# Mutating a minibinder against a DjlA N-terminal domain-containing protein

The target was the co-chaperone DjlA N-terminal domain-containing protein from Candidatus Cloacimonadota.

Target sequence: MFNLKNLFQNTDSDELVDKESPEKKIQIATCALFLEIANSDEHFSDQERNAIIDILKKEFSLSEEEVHALIEKSEYTLDESIDLWQFTNLINHNFSDEEKTKVLENLWKIIYADEKLDAHEDYLAHKISNLLRLPHKTLIETKLKVKKHAKRN

Starting minibinder: SREAELRRRLERVERIFERLLRAIARGGEDAEEEVSAALREMRRLIDEVAERFGLGPGDPILFEFFDYYDRARRLARRYRRWRREAAA

Predicted complex (target, then binder):
């Protein structure tokens, strides 16, 4: 029988990815945040998946094969976590405010991939922004920037 | 009152969350459907609150409701993974 204790047994962020290089740890943490946004409903759309793939290829200079491996590892790591703090903590220790702002922009790009804003996705973007210790102004500015580009195209 | 109605709806979301936890703890062949049904009921109830009280995306009142839903989603995801691994 499934034991509830297993659901609450979690490792700190270093142990979740402790066998990976520092660069790979940050890639996994970033990808996990993207996957959490994309999984906000029960359906992970093709548009959201393609947006994540494109973002990861560009931001980390990865091949398609490397992106698929990163997504698989990040799904596993996300499934083992009980909250997002493990991932945002790694990002906070390794990213500048400018790099964290880019993470927010990319979160909004994923959200707006199907040209709709879901209330749960908006909640998650707000939560992640707070965990990344970014001002509310930054969250709103990145949202408006991405929304403006989506309308043009 | 508006505040009292919102509180009662939040308590209902909390009870659905606890029902989800009990389904996971019991396990068995029907647990997955019970978990899925709880998630759908939570989301429907939250959407009803948003509509009834005119709350849009980003409204802080909804964040407390979505905190329960988000926690439930993560637990369901971990339970489903463990079930798949146990079946293999």
């Amino acid at each position: 029988m499934f034991n509830l204790k297993n659901l609450f047994q979690n490792t700190d962020s270093d142990e979740l990815v402790d066998k990976e290089s520092p660069e790979k740890k940050i890639q996994i943490a970033t990808c996990a945040l993207f996957l959490e946004i994309a999984n906000s409903d029960e359906h992970f759309s093709d548009q959201e998946r393609n947006a994540i793939i494109d973002i990861l290829k560009k931001e980390f200079s990865l091949s398609e094969e490397e992106v698929h491996a990163l997504i698989e590892k990040s799904e596993y790591t996300l499934d083992e976590s009980i909250d997002l703090w493990q991932f945002t903590n790694l990002i906070n220790h390794n990213f500048s405010d400018e790099e964290k702002t880019k993470v927010l922009e990319n979160l909004w790009k994923i959200i707006y991939a199907d040209e709709k804003l879901d209330a749960h996705e908006d909640y998650l973007a707000h939560k992640i922004s707070n965990l990344l210790r970014l001002p509310h102004k930054t969250l709103i500015e990145t949202k408006l920037k991405v929304k403006k580009h989506a309308k043009r195209n | 009152s508006r505040e009292a109605e919102l509180r009662r709806r939040l308590e209902r979301v909390e009870r659905i969350f606890e029902r989800l936890l009990r389904a996971i703890a019991r396990g068995g062949e029907d647990a997955e459907e019970e978990v899925s049904a709880a998630l759908r009921e939570m989301r429907r109830l939250i959407d009803e609150v948003a509509e009834r009280f005119g709350l849009g995306p980003g409204d802080p009142i909804l964040f407390e409701f979505f905190d329960y839903y988000d926690r439930a989603r993560r637990l369901a995801r971990r339970y489903r993974r463990w079930r798949r691994e146990a079946a293999a």

All structures and binding outcomes described here were predicted by computer, not measured.

## Arginine 43 to methionine and arginine 78 to lysine

The binder's Arg43, in helix 2, formed a salt bridge with target Asp118. Arg78, in helix 3, hydrogen-bonded to the target backbone at Asn6 and Gln9 and rested against Leu7, Glu80 and Ile82.

The variant underperformed the starting design in silico. Methionine leaned on target His120 but could not form a salt bridge, while lysine kept the backbone bonds and added one to Leu7, yet left Glu80 and Ile82. Either loss could have been responsible.

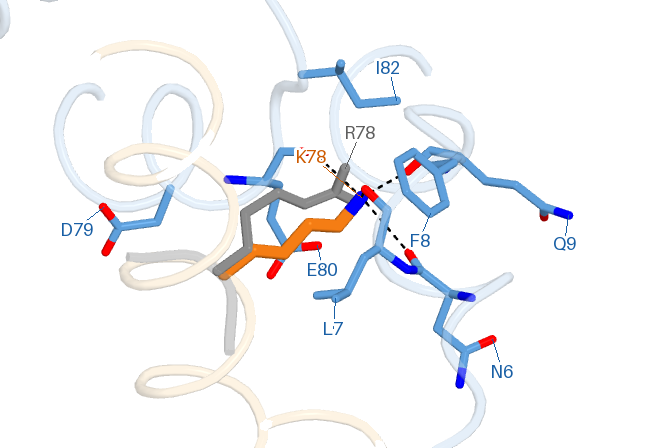
Arginine 78 to lysine near target Asn6, Leu7, Gln9 and Ile82, with the old side chain gray, the new one orange and target residues blue. Only one of the repeated predictions is pictured each time, with dashes for its possible hydrogen bonds; some don't hold up in repeat predictions, and the text doesn't count them.

## Leucine 39 to histidine and phenylalanine 63 to glutamine

Binder Leu39, in helix 2, only grazed target Glu42, while Phe63, in helix 3, lay against target Tyr123 and His126.

In silico, this variant matched the starting design, which remained the current lead. His39 stayed peripheral, and Gln63 retained only Tyr123. Binder Pro57 picked up His126 while leaving Leu117 and Ala119, so a ring at 63 seemed dispensable.

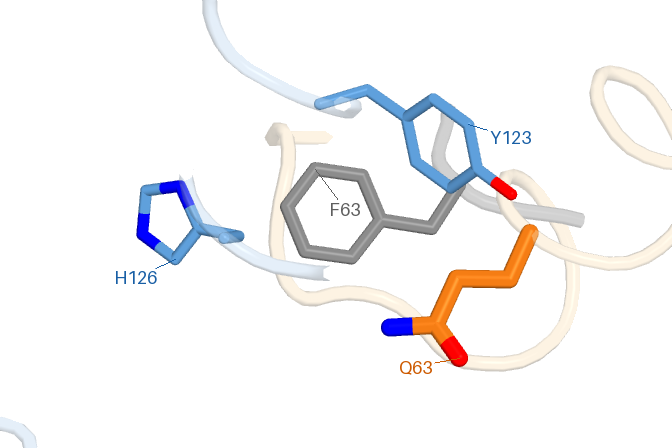
Phenylalanine 63 to glutamine beside target Tyr123 and His126.

## Phenylalanine 66 to leucine

Phe66, on the binder's helix 3, nestled against target Ala119, His120 and Tyr123.

This single mutation underperformed the current lead in silico. Leucine reached the same residues, but binder Arg74 and Arg78 each lost a hydrogen bond to the target backbone. A smaller, branched side chain probably fitted this partly aromatic patch less well than a flat ring.

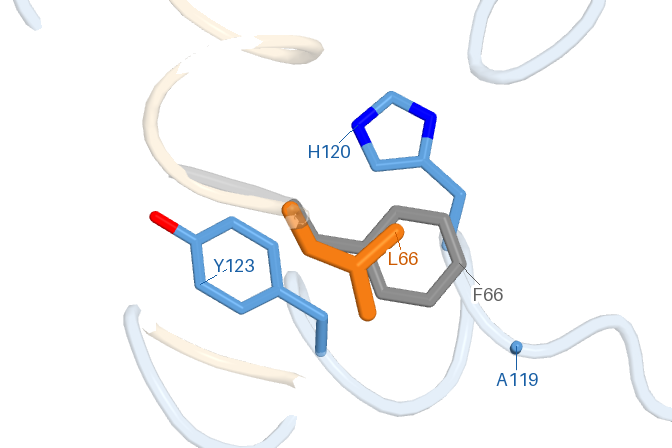
Phenylalanine 66 to leucine with target Ala119, His120 and Tyr123.

## Arginine 43 to asparagine and aspartate 67 to phenylalanine

Binder Arg43 paired with target Asp118, and Asp67, in helix 3, just brushed target Tyr123.

Together, the mutations underperformed in silico. Neither new residue held a steady contact, and packing against target Leu78, Leu117 and Tyr123 thinned elsewhere. Giving up the salt bridge for nothing in return was a plausible cause.

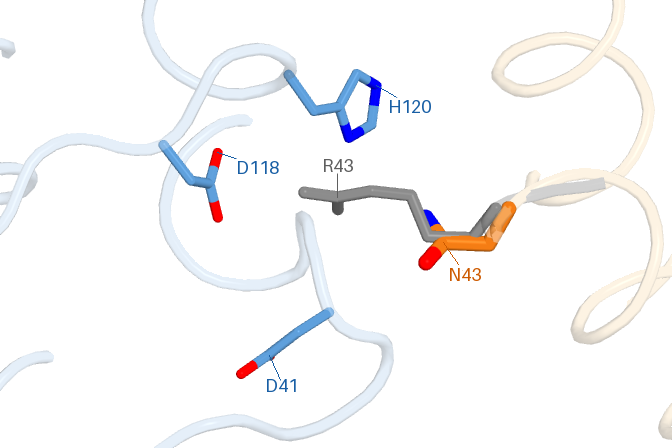
Arginine 43 to asparagine near target Asp41, Asp118 and His120.

## Arginine 40 to glutamate and phenylalanine 66 to tyrosine

The binder's Arg40, in helix 2, had no stable partner on the target, whereas Phe66 sat against Ala119, His120 and Tyr123.

The pair underperformed the current lead in silico. Glu40 found no partner, Tyr66 kept the same neighbors, and binder Arg78 slipped off target Ile82. The added hydroxyl may have suited the patch poorly, though the charge reversal could also have mattered.

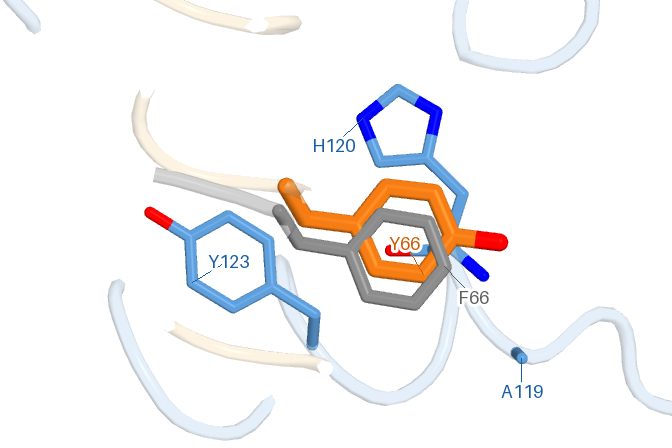
Phenylalanine 66 to tyrosine with target Ala119, His120 and Tyr123.

## Arginine 77 to asparagine

From binder helix 3, Arg77 made salt bridges with target Glu36 and Asp79 and lay along Leu78.

The variant ran level with the current lead in silico and was not kept. Asparagine scarcely reached Asp79, so the salt bridges apparently contributed little, perhaps because water competes well for exposed charges.

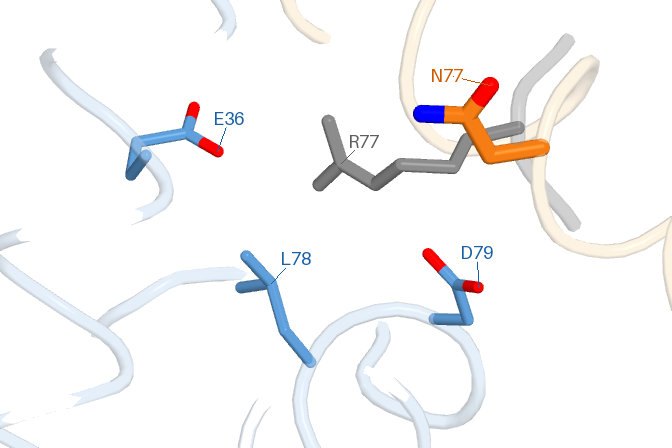
Arginine 77 to asparagine near target Glu36, Leu78 and Asp79.

## Alanine 25 to aspartate and aspartate 70 to threonine

Binder Ala25, in helix 1, skimmed target Phe2 and Leu4. Asp70, in helix 3, touched target Tyr123 and paired with Lys127, but sat near the like-charged Glu36.

In silico, the variant performed on par with the current lead, which stayed unchanged. Asp25 settled against Leu4, and Thr70 hydrogen-bonded to target His120. Relief from repulsion may have been offset by lost salt bridges, including that of binder Arg73 with Glu36.

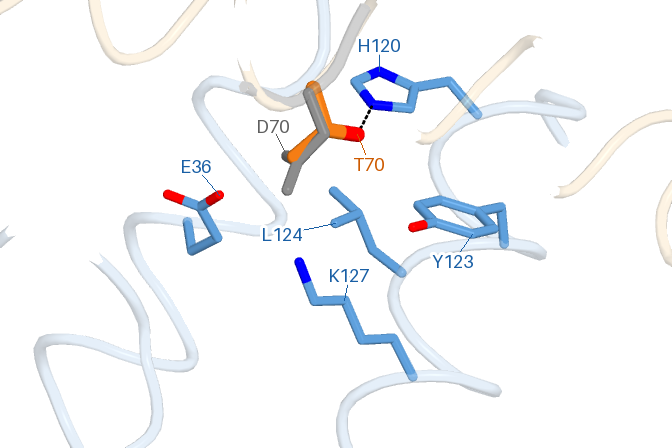
Aspartate 70 to threonine among target Glu36, His120, Tyr123 and Lys127.

## Arginine 43 to alanine and phenylalanine 66 to histidine

Binder Arg43 supplied the bridge to target Asp118, and Phe66 covered neighboring Ala119 and His120, along with Tyr123.

This variant underperformed in silico by a wide margin, and no reliable bound arrangement emerged. Removing the charge while making the ring smaller and more polar may have undermined the same stretch of interface twice.

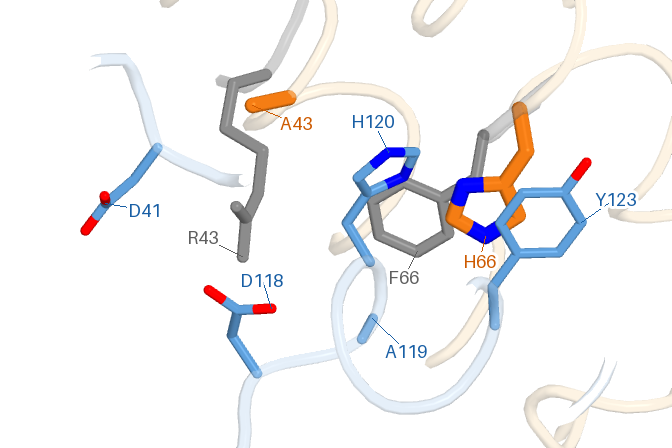
Arginine 43 to alanine and phenylalanine 66 to histidine, with target Asp118, Ala119, His120 and Tyr123.

## Glutamate 34 to arginine and tryptophan 82 to tyrosine

Glu34, in binder helix 2, made no lasting target contact. Trp82, late in helix 3, rested on target Phe2.

The variant outperformed the starting design in silico and became the current lead. Tyr82 stayed on Phe2, Arg34 touched nothing steadily, and two hydrogen bonds disappeared elsewhere, so the contacts did not explain the gain. Added positive charge might have complemented the acidic target.

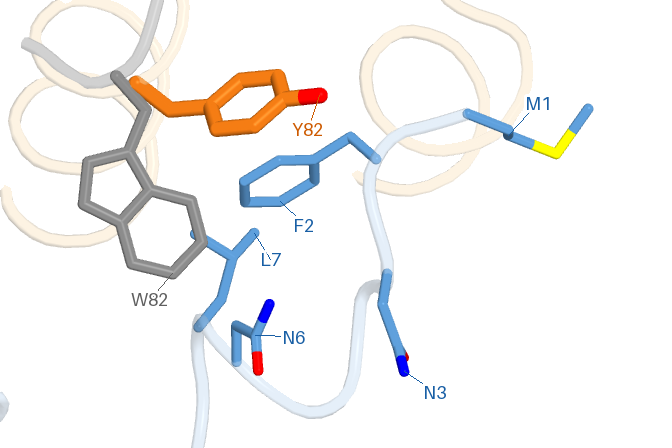
Tryptophan 82 to tyrosine near target Phe2, Asn6 and Leu7.

## Leucine 39 to phenylalanine and phenylalanine 66 to leucine

In the current lead, binder Leu39 had no steady target contact, while Phe66 still met Ala119, His120 and Tyr123.

In silico, the combination underperformed severely. Phe39 reached target Glu42, and Leu66 kept the same partners. Leucine had already been unfavorable alone, so it probably contributed, but the contacts did not account for so large a drop.

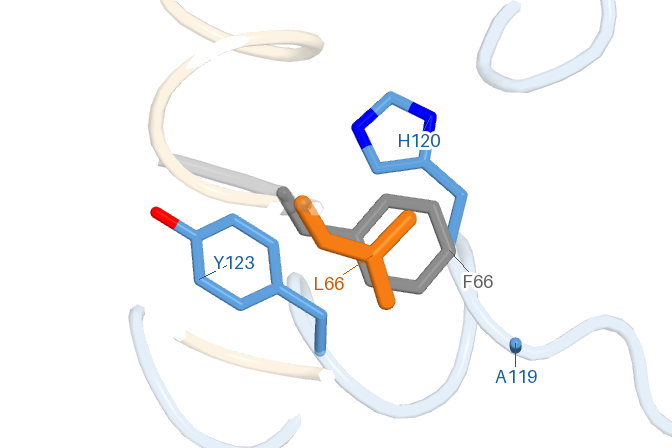
Phenylalanine 66 to leucine beside target Ala119, His120 and Tyr123.

## Arginine 74 to phenylalanine

Binder Arg74, in helix 3, formed a salt bridge with target Glu36 and touched Asp83 and Leu84, but lay close to the positive Lys127.

This mutation outperformed the current lead in silico and was carried forward. The ring packed among target Glu36, Leu78, Ser81, Ile82, Asp83 and Leu84. Covering the leucines and isoleucine while removing a repulsion probably outweighed the lost salt bridge.

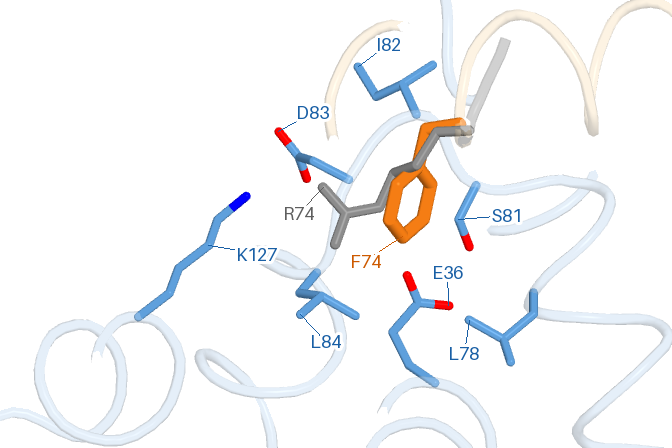
Arginine 74 to phenylalanine among target Glu36, Leu78, Ile82, Leu84 and Lys127.

## Glutamate 64 to proline and aspartate 70 to threonine

Binder Glu64, early in helix 3, had no regular target partner. Asp70 still contacted target Tyr123 and Lys127, close to the negative Glu36.

Outperforming the current lead in silico, this variant took its place. Thr70 hydrogen-bonded to target His120, binder Asp67 took over the bridge to Lys127, and Pro64 made no steady contact. Removing repulsion while preserving that bridge may have helped. However, threonine had brought no net gain in its earlier pairing, so proline or the changed background may also have mattered.

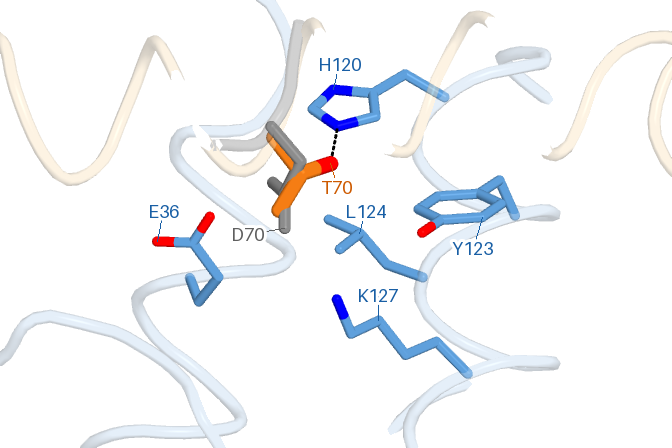
Aspartate 70 to threonine near target Glu36, His120, Tyr123 and Lys127.

## Arginine 15 to alanine and glycine 27 to asparagine

Neither binder Arg15, in helix 1, nor Gly27, in the following loop, steadily touched the target.

The outcome was essentially unchanged in silico, and the current lead stood. Ala15 remained uninvolved, Asn27 met target Phe2, and binder Arg78 lost a hydrogen bond to target Thr11. These peripheral changes appeared minor or mutually offsetting.

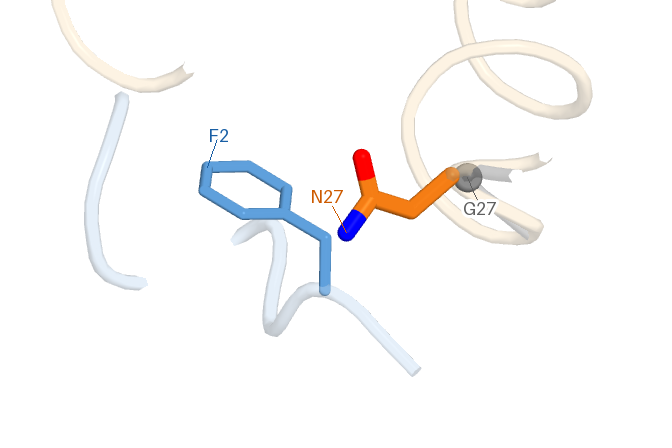
Glycine 27 to asparagine beside target Phe2.

## Arginine 77 to histidine and arginine 78 to tyrosine

Binder Arg77 paired with target Glu36 and touched Asp79. Arg78 hydrogen-bonded to target Thr11 and the backbone of Asn6, Leu7 and Gln9, while contacting Leu7 and Ile82.

The variant sharply underperformed in silico. His77 hardly reached Asp79, and Tyr78 packed against Phe2, Leu7, Glu80 and Ile82 without any of those hydrogen bonds. Since Arg77 had earlier proved replaceable, position 78 was the likelier cause.

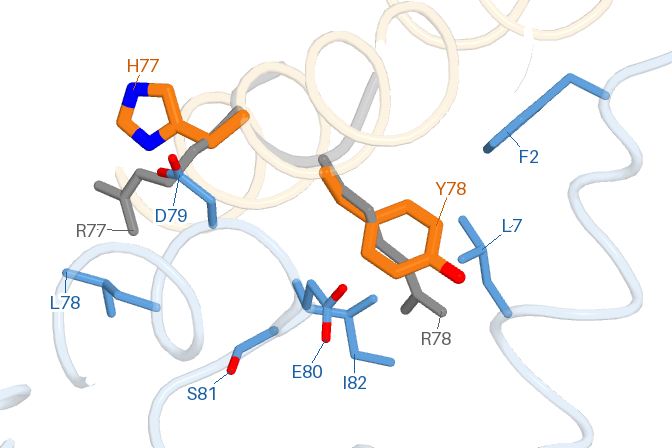
Arginine 77 to histidine and arginine 78 to tyrosine, with target Phe2, Leu7, Asp79 and Ile82.

## Arginine 43 to lysine and aspartate 67 to tryptophan

Binder Arg43 still bridged to target Asp118, and Asp67 now engaged Tyr123 through a hydrogen bond and Lys127 through a salt bridge.

These mutations underperformed the current lead heavily in silico. Lys43, despite its charge, held no steady contact, and Trp67 only skimmed Tyr123. Losing both salt bridges at once was the probable reason.

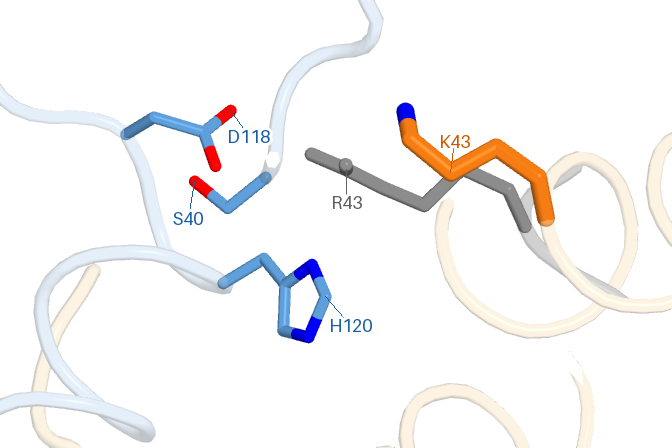
Arginine 43 to lysine near target Ser40, Asp118 and His120.

## Arginine 73 to histidine and tyrosine 82 to alanine

In binder helix 3, Arg73 hydrogen-bonded to the backbone of target Asn39 and touched Ser40 and His120, while Tyr82 lay on Phe2.

The variant tied with the current lead in silico and was not adopted. His73 shifted to target Glu42, and Ala82 lost contact, suggesting that neither previous side chain was essential.

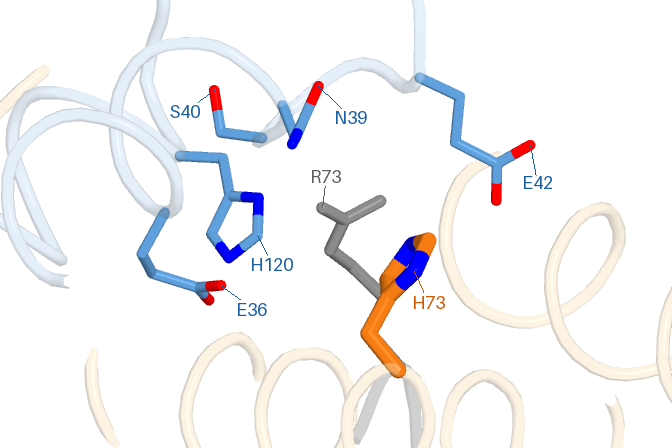
Arginine 73 to histidine among target Asn39, Ser40, Glu42 and His120.

## The final design and what the target wants

The best design combined glutamate 34 to arginine, glutamate 64 to proline, aspartate 70 to threonine, arginine 74 to phenylalanine and tryptophan 82 to tyrosine. It far outperformed the starting design in silico, with a confidently predicted interface.

Final sequence: SREAELRRRLERVERIFERLLRAIARGGEDAEERVSAALREMRRLIDEVAERFGLGPGDPILFPFFDYYTRARFLARRYRRYRREAAA

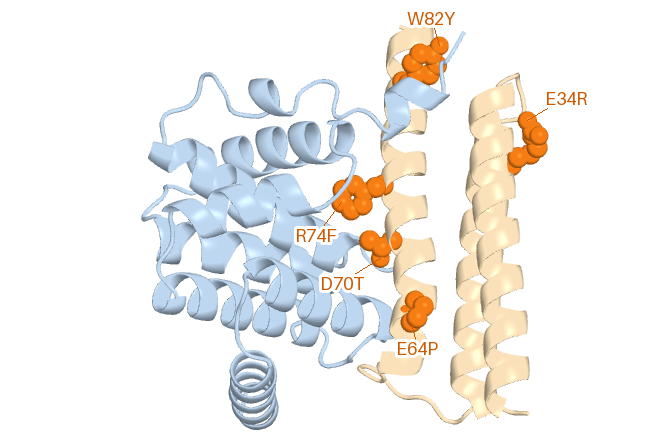
The final complex, with the target pale blue, the binder pale orange and side chains differing from the start as orange spheres.

The predictions favored an interface carried by binder helix 3, with phenylalanine at 66 against target Ala119, His120 and Tyr123, and at 74 against Leu78, Ile82 and Leu84. Both preferences were isolated by single mutations.

On less direct evidence from paired mutations, they favored Arg43 for target Asp118, Arg78 for the backbone around Leu7, and Asp67 for Lys127 alongside a small, neutral hydrogen-bonding residue at 70. Binder positions 63, 73, 77 and 82 appeared more tolerant.

The modelled results argued against leucine or polar rings at 66, bulky aromatics at 67 or 78, replacing Arg43 even with lysine, and placing like charges beside target Glu36 or Lys127.